Designing a minibinder against a bacterial DUF434 protein

An arginine juts from a helix of the target, a bacterial DUF434 domain-containing protein, beside a patch of hydrophobic side chains. Our starting design, a 67-residue minibinder, pairs an aspartate with it.

Target: MNPLEMGGSATFTVPRKRLNGMDLAQLLHAAQDLRFLLGRGYPQLASLTLVGNRYNLTYDARQLLHRGVFDPVLAARRRSKLCLVRDLTGQPLALDGHNALITVECGLSGLPLIAADDGFIRDIGQISHRYKPSAITARALILISRFLADGDVGPVMVWYDAPMSRSGELAKHTRQILQEYGLLGEVEAVLQPENKLMAFQGVIGTSDTQLIDQATAVVDVAGEIIRRLPRVNLITLGENGF

Starting binder: MSLRNERRREKLKPDVSIFKRTLKRFAKDFGGDSDEFIDGSDEEVEDFVEEMSALLKGRDDEEDDRR

Folding the sequences together gives this model.
């Protein structure tokens, strides 16, 4: 089965060893089983372990399922909250800084991304704890800033996670780039960005499941950008599940 | 064309210039061990900016995209 024929991406940047270690047909069956278990109310971790063992899944395959497969009712609820950047003209936006940035950087770096059941694009955790800004970060910030500017988004608040590497310098550079693209707003590195995002009066930009579940309206800024990029390693595990 | 759009256009410098300055700042502050093939070449910067512009234009052509 050719992954391209199933709506998933055949990646030009994924090493062939990882493709050979990941049977897409088995992964799709595993995703169906996991959706069933989650839909019946089984705990996520236990269900993932059961399914992972049933299909002898690799660590990366289990991460794909963990980040991409959800209870169908929950996934539909999350999809109902999704906005598009083009619909936010003149409206304030709060961006989950590292969340959006890491996702775009993964796409530019050819690292795996999952088009999740709930409509969001996510990385599979390969870099988030080791993240530090680099030259590729500049490309990601330009894409994000240009995309938001083209959408005429109103004031943009960006909150970075202060304990992460070089976050104060990252905030300074992000602020500079946003200003050069004519976007109003502020950029800060804070200890608990989730608290700022939860309190924000307006649409929030994040793929974090806990934030999405508590929000009224969410935008997947990074995901909209990723879907436009050619040659990204974007995996889909069941369009018919959602 | 609205006054807001005119102000935004006036504040938005050519993407190439913004990107070149940004790459230099990031290389200076963060660039230690990184091997980035677009971090200084005028041709690579121009190629990236042209591709980015085309990708954003394609989105504008799909205005009726459903949520």

This arginine is Arg146, and the patch includes Ala138, Ile142 and Leu143. The binder covers them with its first and third helices. All structures and effects here come from computation, with none measured at the bench. Each mutant carries swaps in the binder and is compared with the template, the best design so far.

1. Swapping Phe30 to Tyr and Asp65 to Leu leaves predicted affinity about the same. The tyrosine keeps the ring's packing on target Pro133, Arg166 and His173, loses Glu169 and adds a hydrogen bond to the Leu170 backbone. Position 65 hardly reaches the target either way.

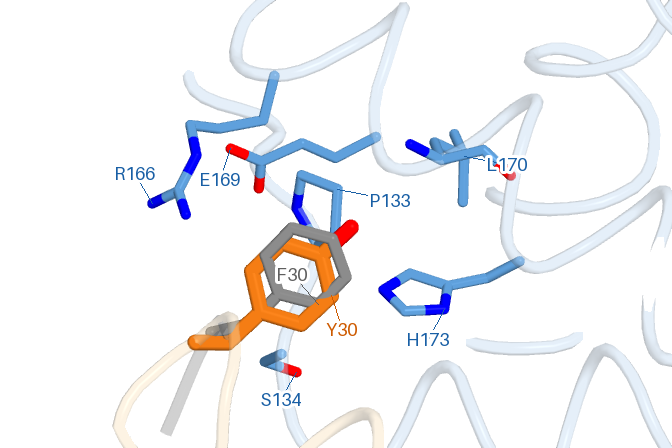
Phe30 to Tyr (old side chain gray, new orange) near target Pro133, Arg166 and His173 (blue). The close-ups each come from a single predicted structure, whose polar contacts are dashed; only those that persist from model to model count as bonds in the text.

2. Gly58 to Ala, in helix 3, is predicted to destabilize the complex severely. The glycine has no lasting target contact and the mutant cannot be placed reliably, so the contacts offer no explanation.

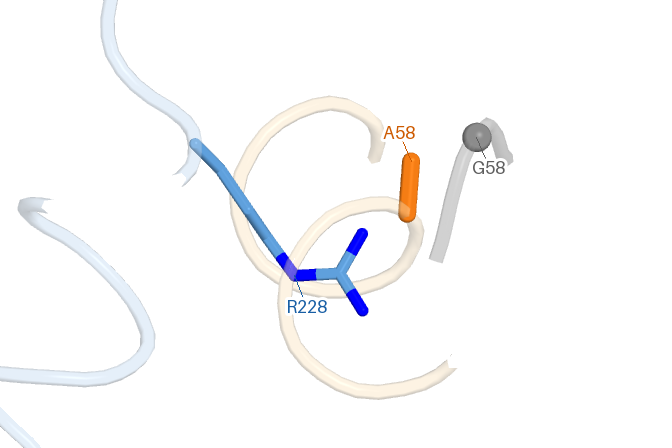
Gly58 to Ala, overlaid on the template's pose, near target Arg228.

3. With Asp15 to Trp and Arg21 to Glu, computed binding goes down sharply. No trustworthy pose emerges. The original residues form salt bridges from helix 1 to target Arg146 and Glu180, respectively. Removing both, and putting an acid opposite Glu180, is a plausible cause.

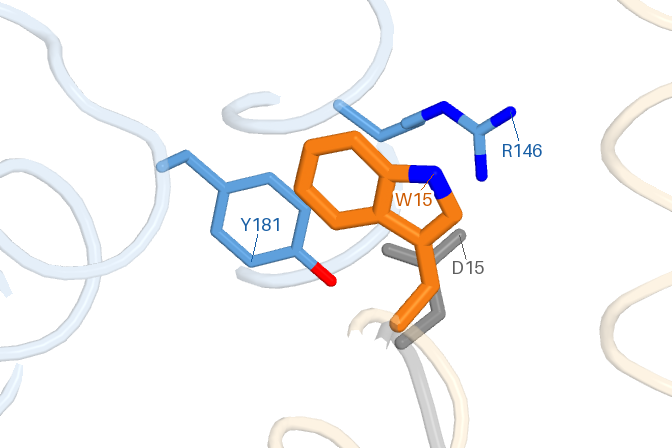
Asp15 to Trp, with target Arg146 and Tyr181.

4. Asp15 to Ala with Asp65 to Arg gives a poorer predicted binder. Neither new residue holds on to the target, and the pose shifts, bringing binder Phe26 onto target Ile177 and binder Phe37 onto target Arg139. Since position 65 is peripheral, I suspect the lost salt bridge to Arg146.

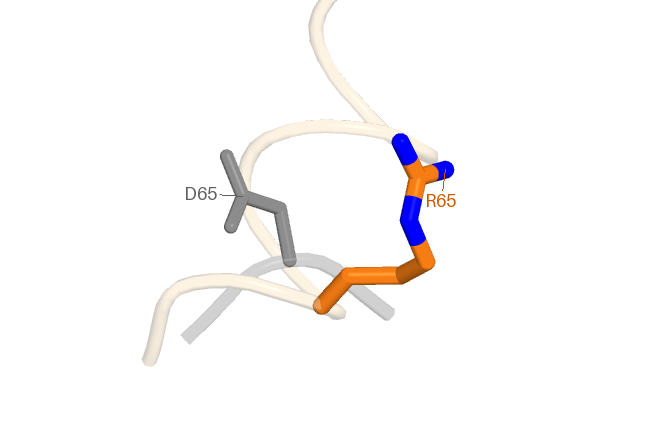
Asp65 to Arg, with the old binder overlaid on the new pose and no target residue near enough to draw.

5. Arg25 to Asn and Arg66 to Gln make little difference to computed binding. The short asparagine only grazes target His173 and Gln176, giving up a hydrogen bond to Gln176 and a salt bridge to Glu180. Gln66 picks up target Arg227, which may compensate, and binder Arg21 remains available to Glu180.

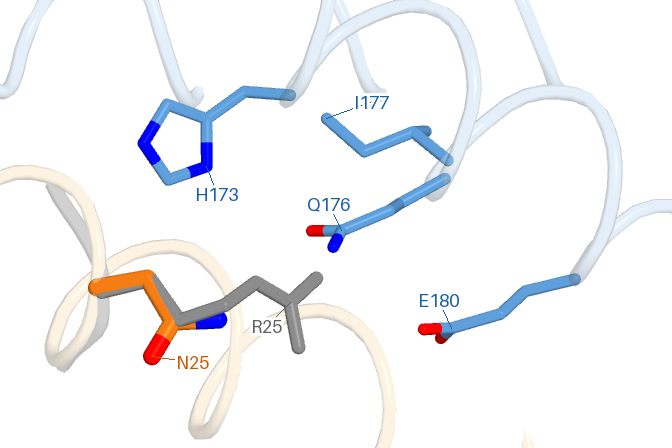
Arg25 to Asn, facing target His173, Gln176 and Glu180.

6. When Arg21 to Gln is combined with Arg25 to Lys, predicted affinity decreases. Lys25 still reaches target His173 and Gln176, but neither position now forms a salt bridge with Glu180. Binder Phe19 and Thr22 also come off target Ile142. Read alongside mutant 5, this suggests Glu180 needs at least one charged partner.

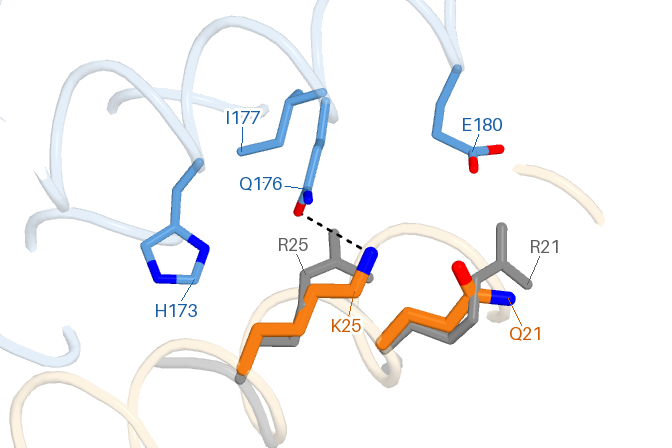
Arg21 to Gln and Arg25 to Lys, opposite target His173, Gln176 and Glu180.

7. Leu56 to Ala is predicted to boost binding. The leucine in helix 3 rests on target Arg146 and Phe147, whereas the alanine makes no steady contact. The binder shifts: its Ile18 gains target Ile142, its Leu23 gains Ala135 and its Asp29 bridges to Lys172, while Thr22, Phe26 and Phe48 each lose some packing. Less bulk presumably lets the helices settle more comfortably. This becomes the template.

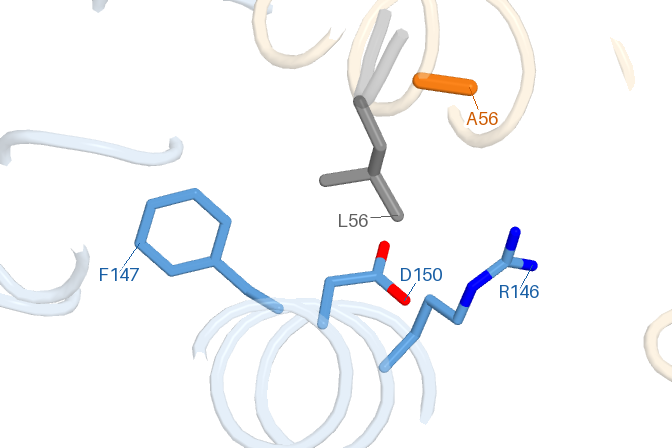
Leu56 to Ala, beside target Arg146, Phe147 and Asp150.

8. Asp47 to Ile together with Gly58 to Ala is predicted to stabilize the complex. Ala58 packs against target Arg228, and binder Phe48 recovers its contact with Arg139, which Ile47 only brushes. Both new residues suit a helix better than the old ones. Ala58 fared very differently in mutant 2, so its effect probably depends on the shifted pose or the accompanying swap. Both are carried forward.

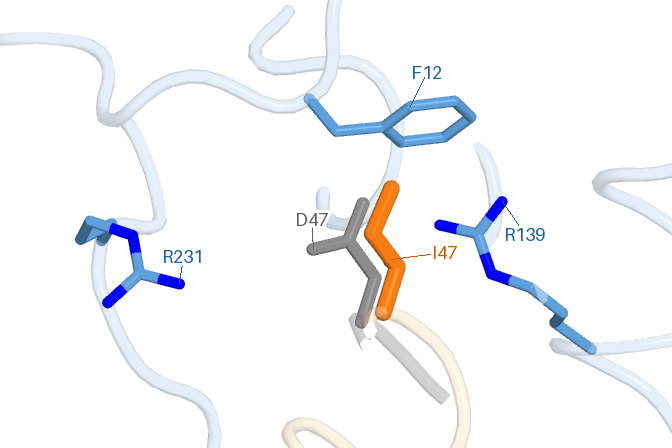
Asp47 to Ile, near target Phe12, Arg139 and Arg231.

9. Computed binding goes down with Phe19 to Trp and Asp29 to Leu. The tryptophan covers the same target residues as before: Ala138, Arg139 and Ile142. Leu29 keeps the backbone hydrogen bond to target Arg166 but cannot supply the salt bridge to Lys172 or the hydrogen bond to His173. That polar loss is the likelier cause, though the larger ring may contribute.

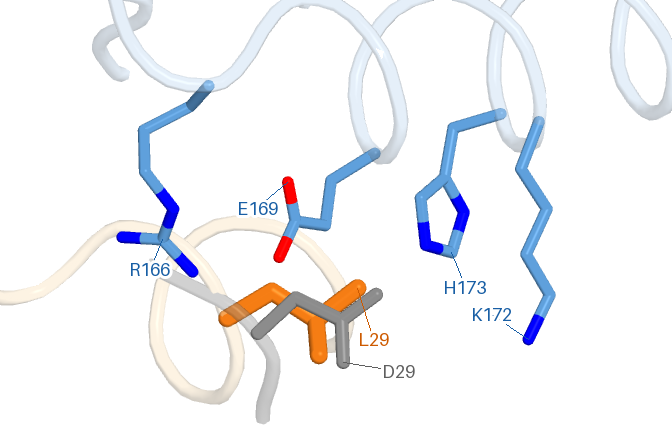
Asp29 to Leu, among target Arg166, Glu169, Lys172 and His173.

10. Arg59 to Lys has no appreciable effect on predicted affinity. Either side chain packs on target Asp150 and forms a salt bridge with it. The lysine avoids a close approach to the like-charged Arg146, with no evident benefit.

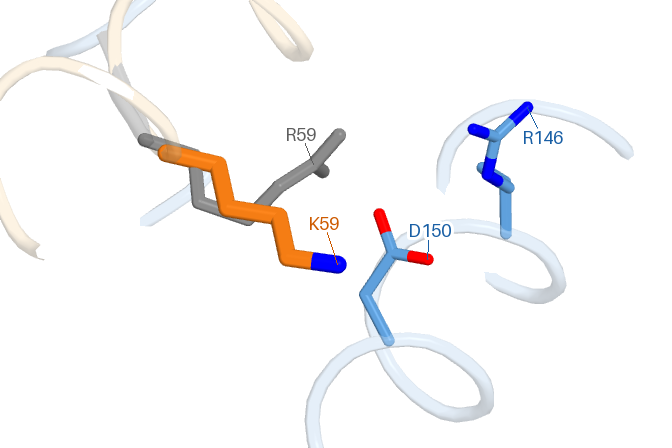
Arg59 to Lys, with target Arg146 and Asp150.

11. Pro14 to Met plus Gly40 to Asn yields a better predicted binder. Where proline made no stable contact, methionine lies against target Tyr181, and binder Lys11 now packs on Arg146, although a few contacts elsewhere lapse. Removing proline may also steady helix 1. Position 40, in a loop, stays off the target, but an indirect contribution is possible. Both swaps join the template.

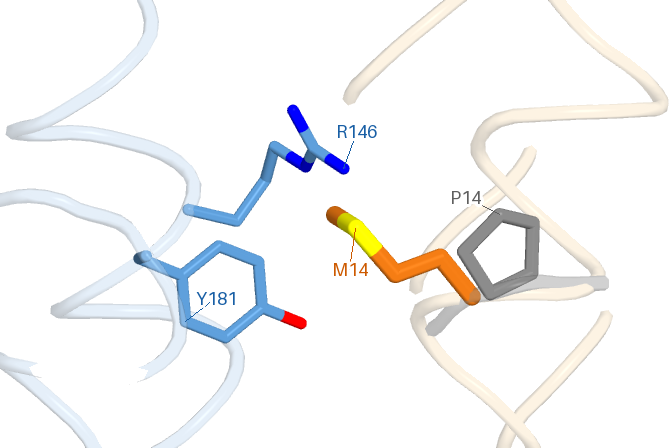
Pro14 to Met, near target Arg146 and Tyr181.

12. With Arg21 to Lys and Glu50 to Asp, computed binding holds level. Asp50 keeps the salt bridge to target Arg231 but no longer packs on Pro230. Lys21 loses its bridge to target Glu180, which is probably tolerable because binder Arg25 is still present.

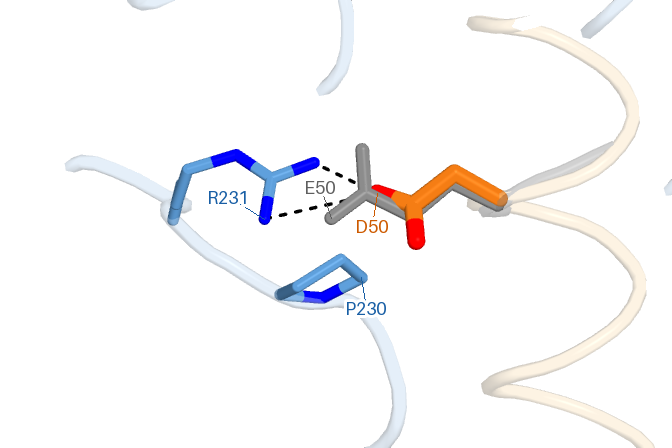
Glu50 to Asp, beside target Pro230 and Arg231.

13. Ile18 to Val and Arg66 to His give an equivalent predicted binder. Valine reaches the same target residues, Ile142, Glu180 and Tyr181, with one carbon fewer. His66 replaces a like-charge encounter with target Arg86 by packing and a hydrogen bond, for no net gain.

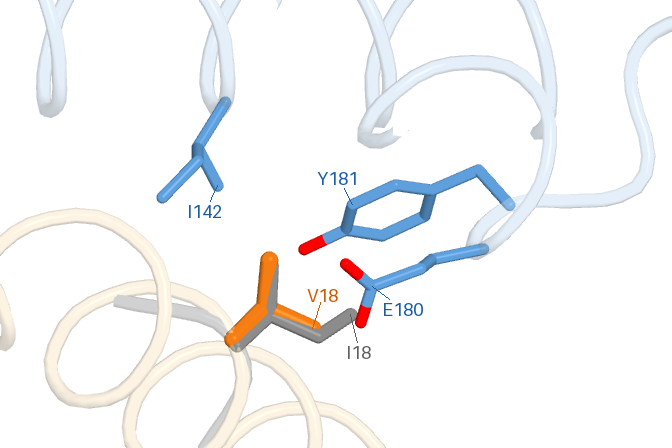
Ile18 to Val, against target Ile142, Glu180 and Tyr181.

14. Predicted affinity scarcely moves with Lys11 to Thr and Phe30 to Tyr. Threonine keeps the packing on target Arg146 without the nearby positive charge. Tyr30 matches the phenylalanine's contacts with target Pro133, Arg166, Glu169 and His173, so the hydroxyl again seems dispensable.

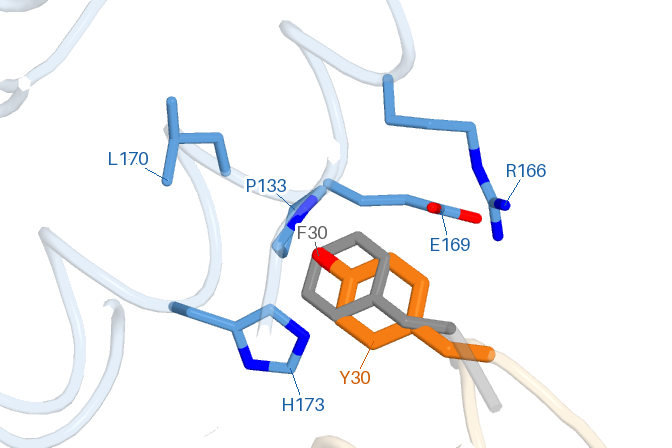
Phe30 to Tyr, surrounded by target Pro133, Arg166, Glu169 and His173.

15. Asp15 to Glu with Ile47 to Val leaves computed binding essentially unchanged. Glutamate preserves the salt bridge to target Arg146 and the hydrogen bond to Tyr181, and packs on that ring as binder Met14 leaves it. Val47 rests on target Arg139. Given mutants 3 and 4, charge appears to matter more than length at position 15.

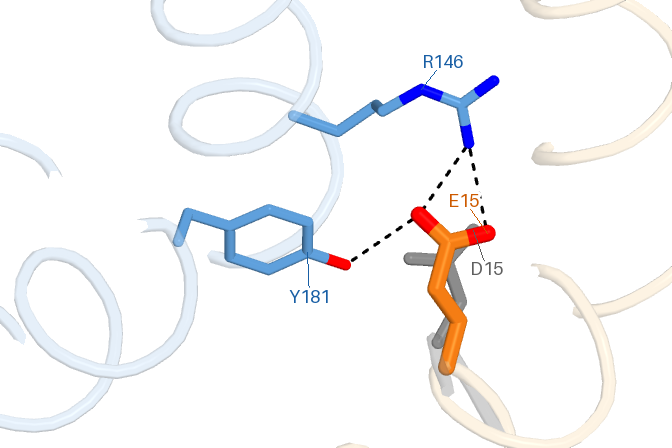
Asp15 to Glu, with target Arg146 and Tyr181.

16. Glu36 to Asp and Phe48 to Tyr are predicted to diminish binding greatly. The shorter acid in helix 2 loses its packing and its hydrogen bond to the backbone of target Ala135. Tyr48 still meets target Arg139 and Ile142, but brings a hydroxyl toward the hydrophobic patch, and binder Phe19 and Met52 lose contact with target Ala138 and Ile142, respectively. Either swap could be responsible.

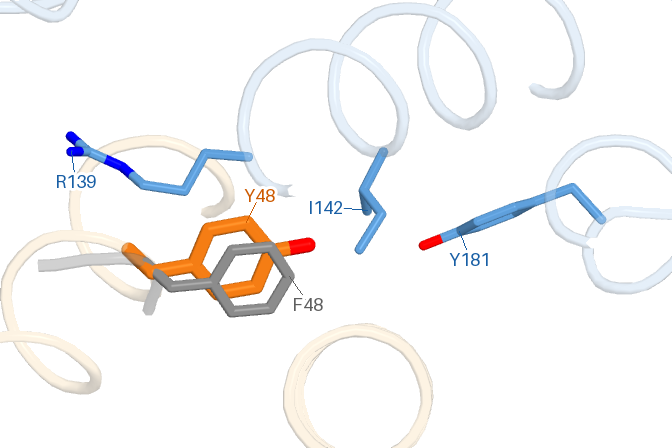
Phe48 to Tyr, near target Arg139, Ile142 and Tyr181.

The best design is mutant 11, which carries Pro14 to Met, Gly40 to Asn, Asp47 to Ile, Leu56 to Ala and Gly58 to Ala. It is a far better predicted binder than the start, with a confidently modelled interface.

Final binder: MSLRNERRREKLKMDVSIFKRTLKRFAKDFGGDSDEFIDNSDEEVEIFVEEMSALAKARDDEEDDRR

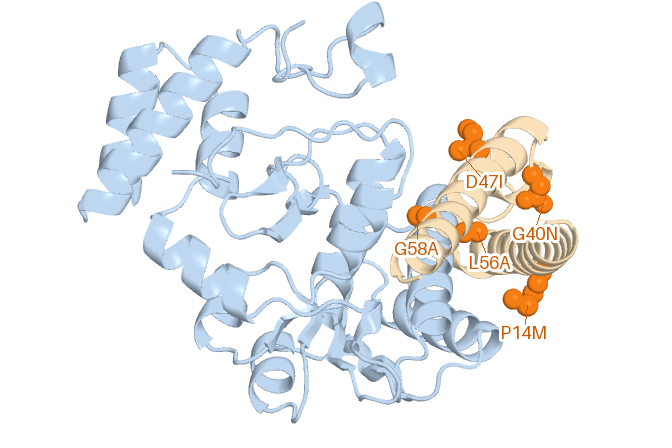
The final complex, with the target pale blue, the binder pale orange and the changed side chains as orange spheres.

For this target, the predictions favor a hydrophobic center ringed by matched charges. Binder Phe19, Phe26, Phe48 and Met52 cover the target helix around Ala138 and Ile142, with Ile or Val at 18 beside them and Phe or Tyr at 30 against Pro133 and His173. Around that center, the models favor an acid at binder position 15 for target Arg146, aspartate at 29 for Lys172 and His173, at least one arginine at 21 or 25 for Glu180, and Arg or Lys at 59 for Asp150.

Alanine is preferred to leucine at binder position 56, the clearest single gain. Met14 and Ala58 add packing, but each helps only as part of a pair in these mutants, and Ala58 alone fares very badly in the starting design. The predictions argue against removing the acid at 15, leaving target Glu180 unpaired, combining Trp19 with Leu29, or combining Asp36 with Tyr48.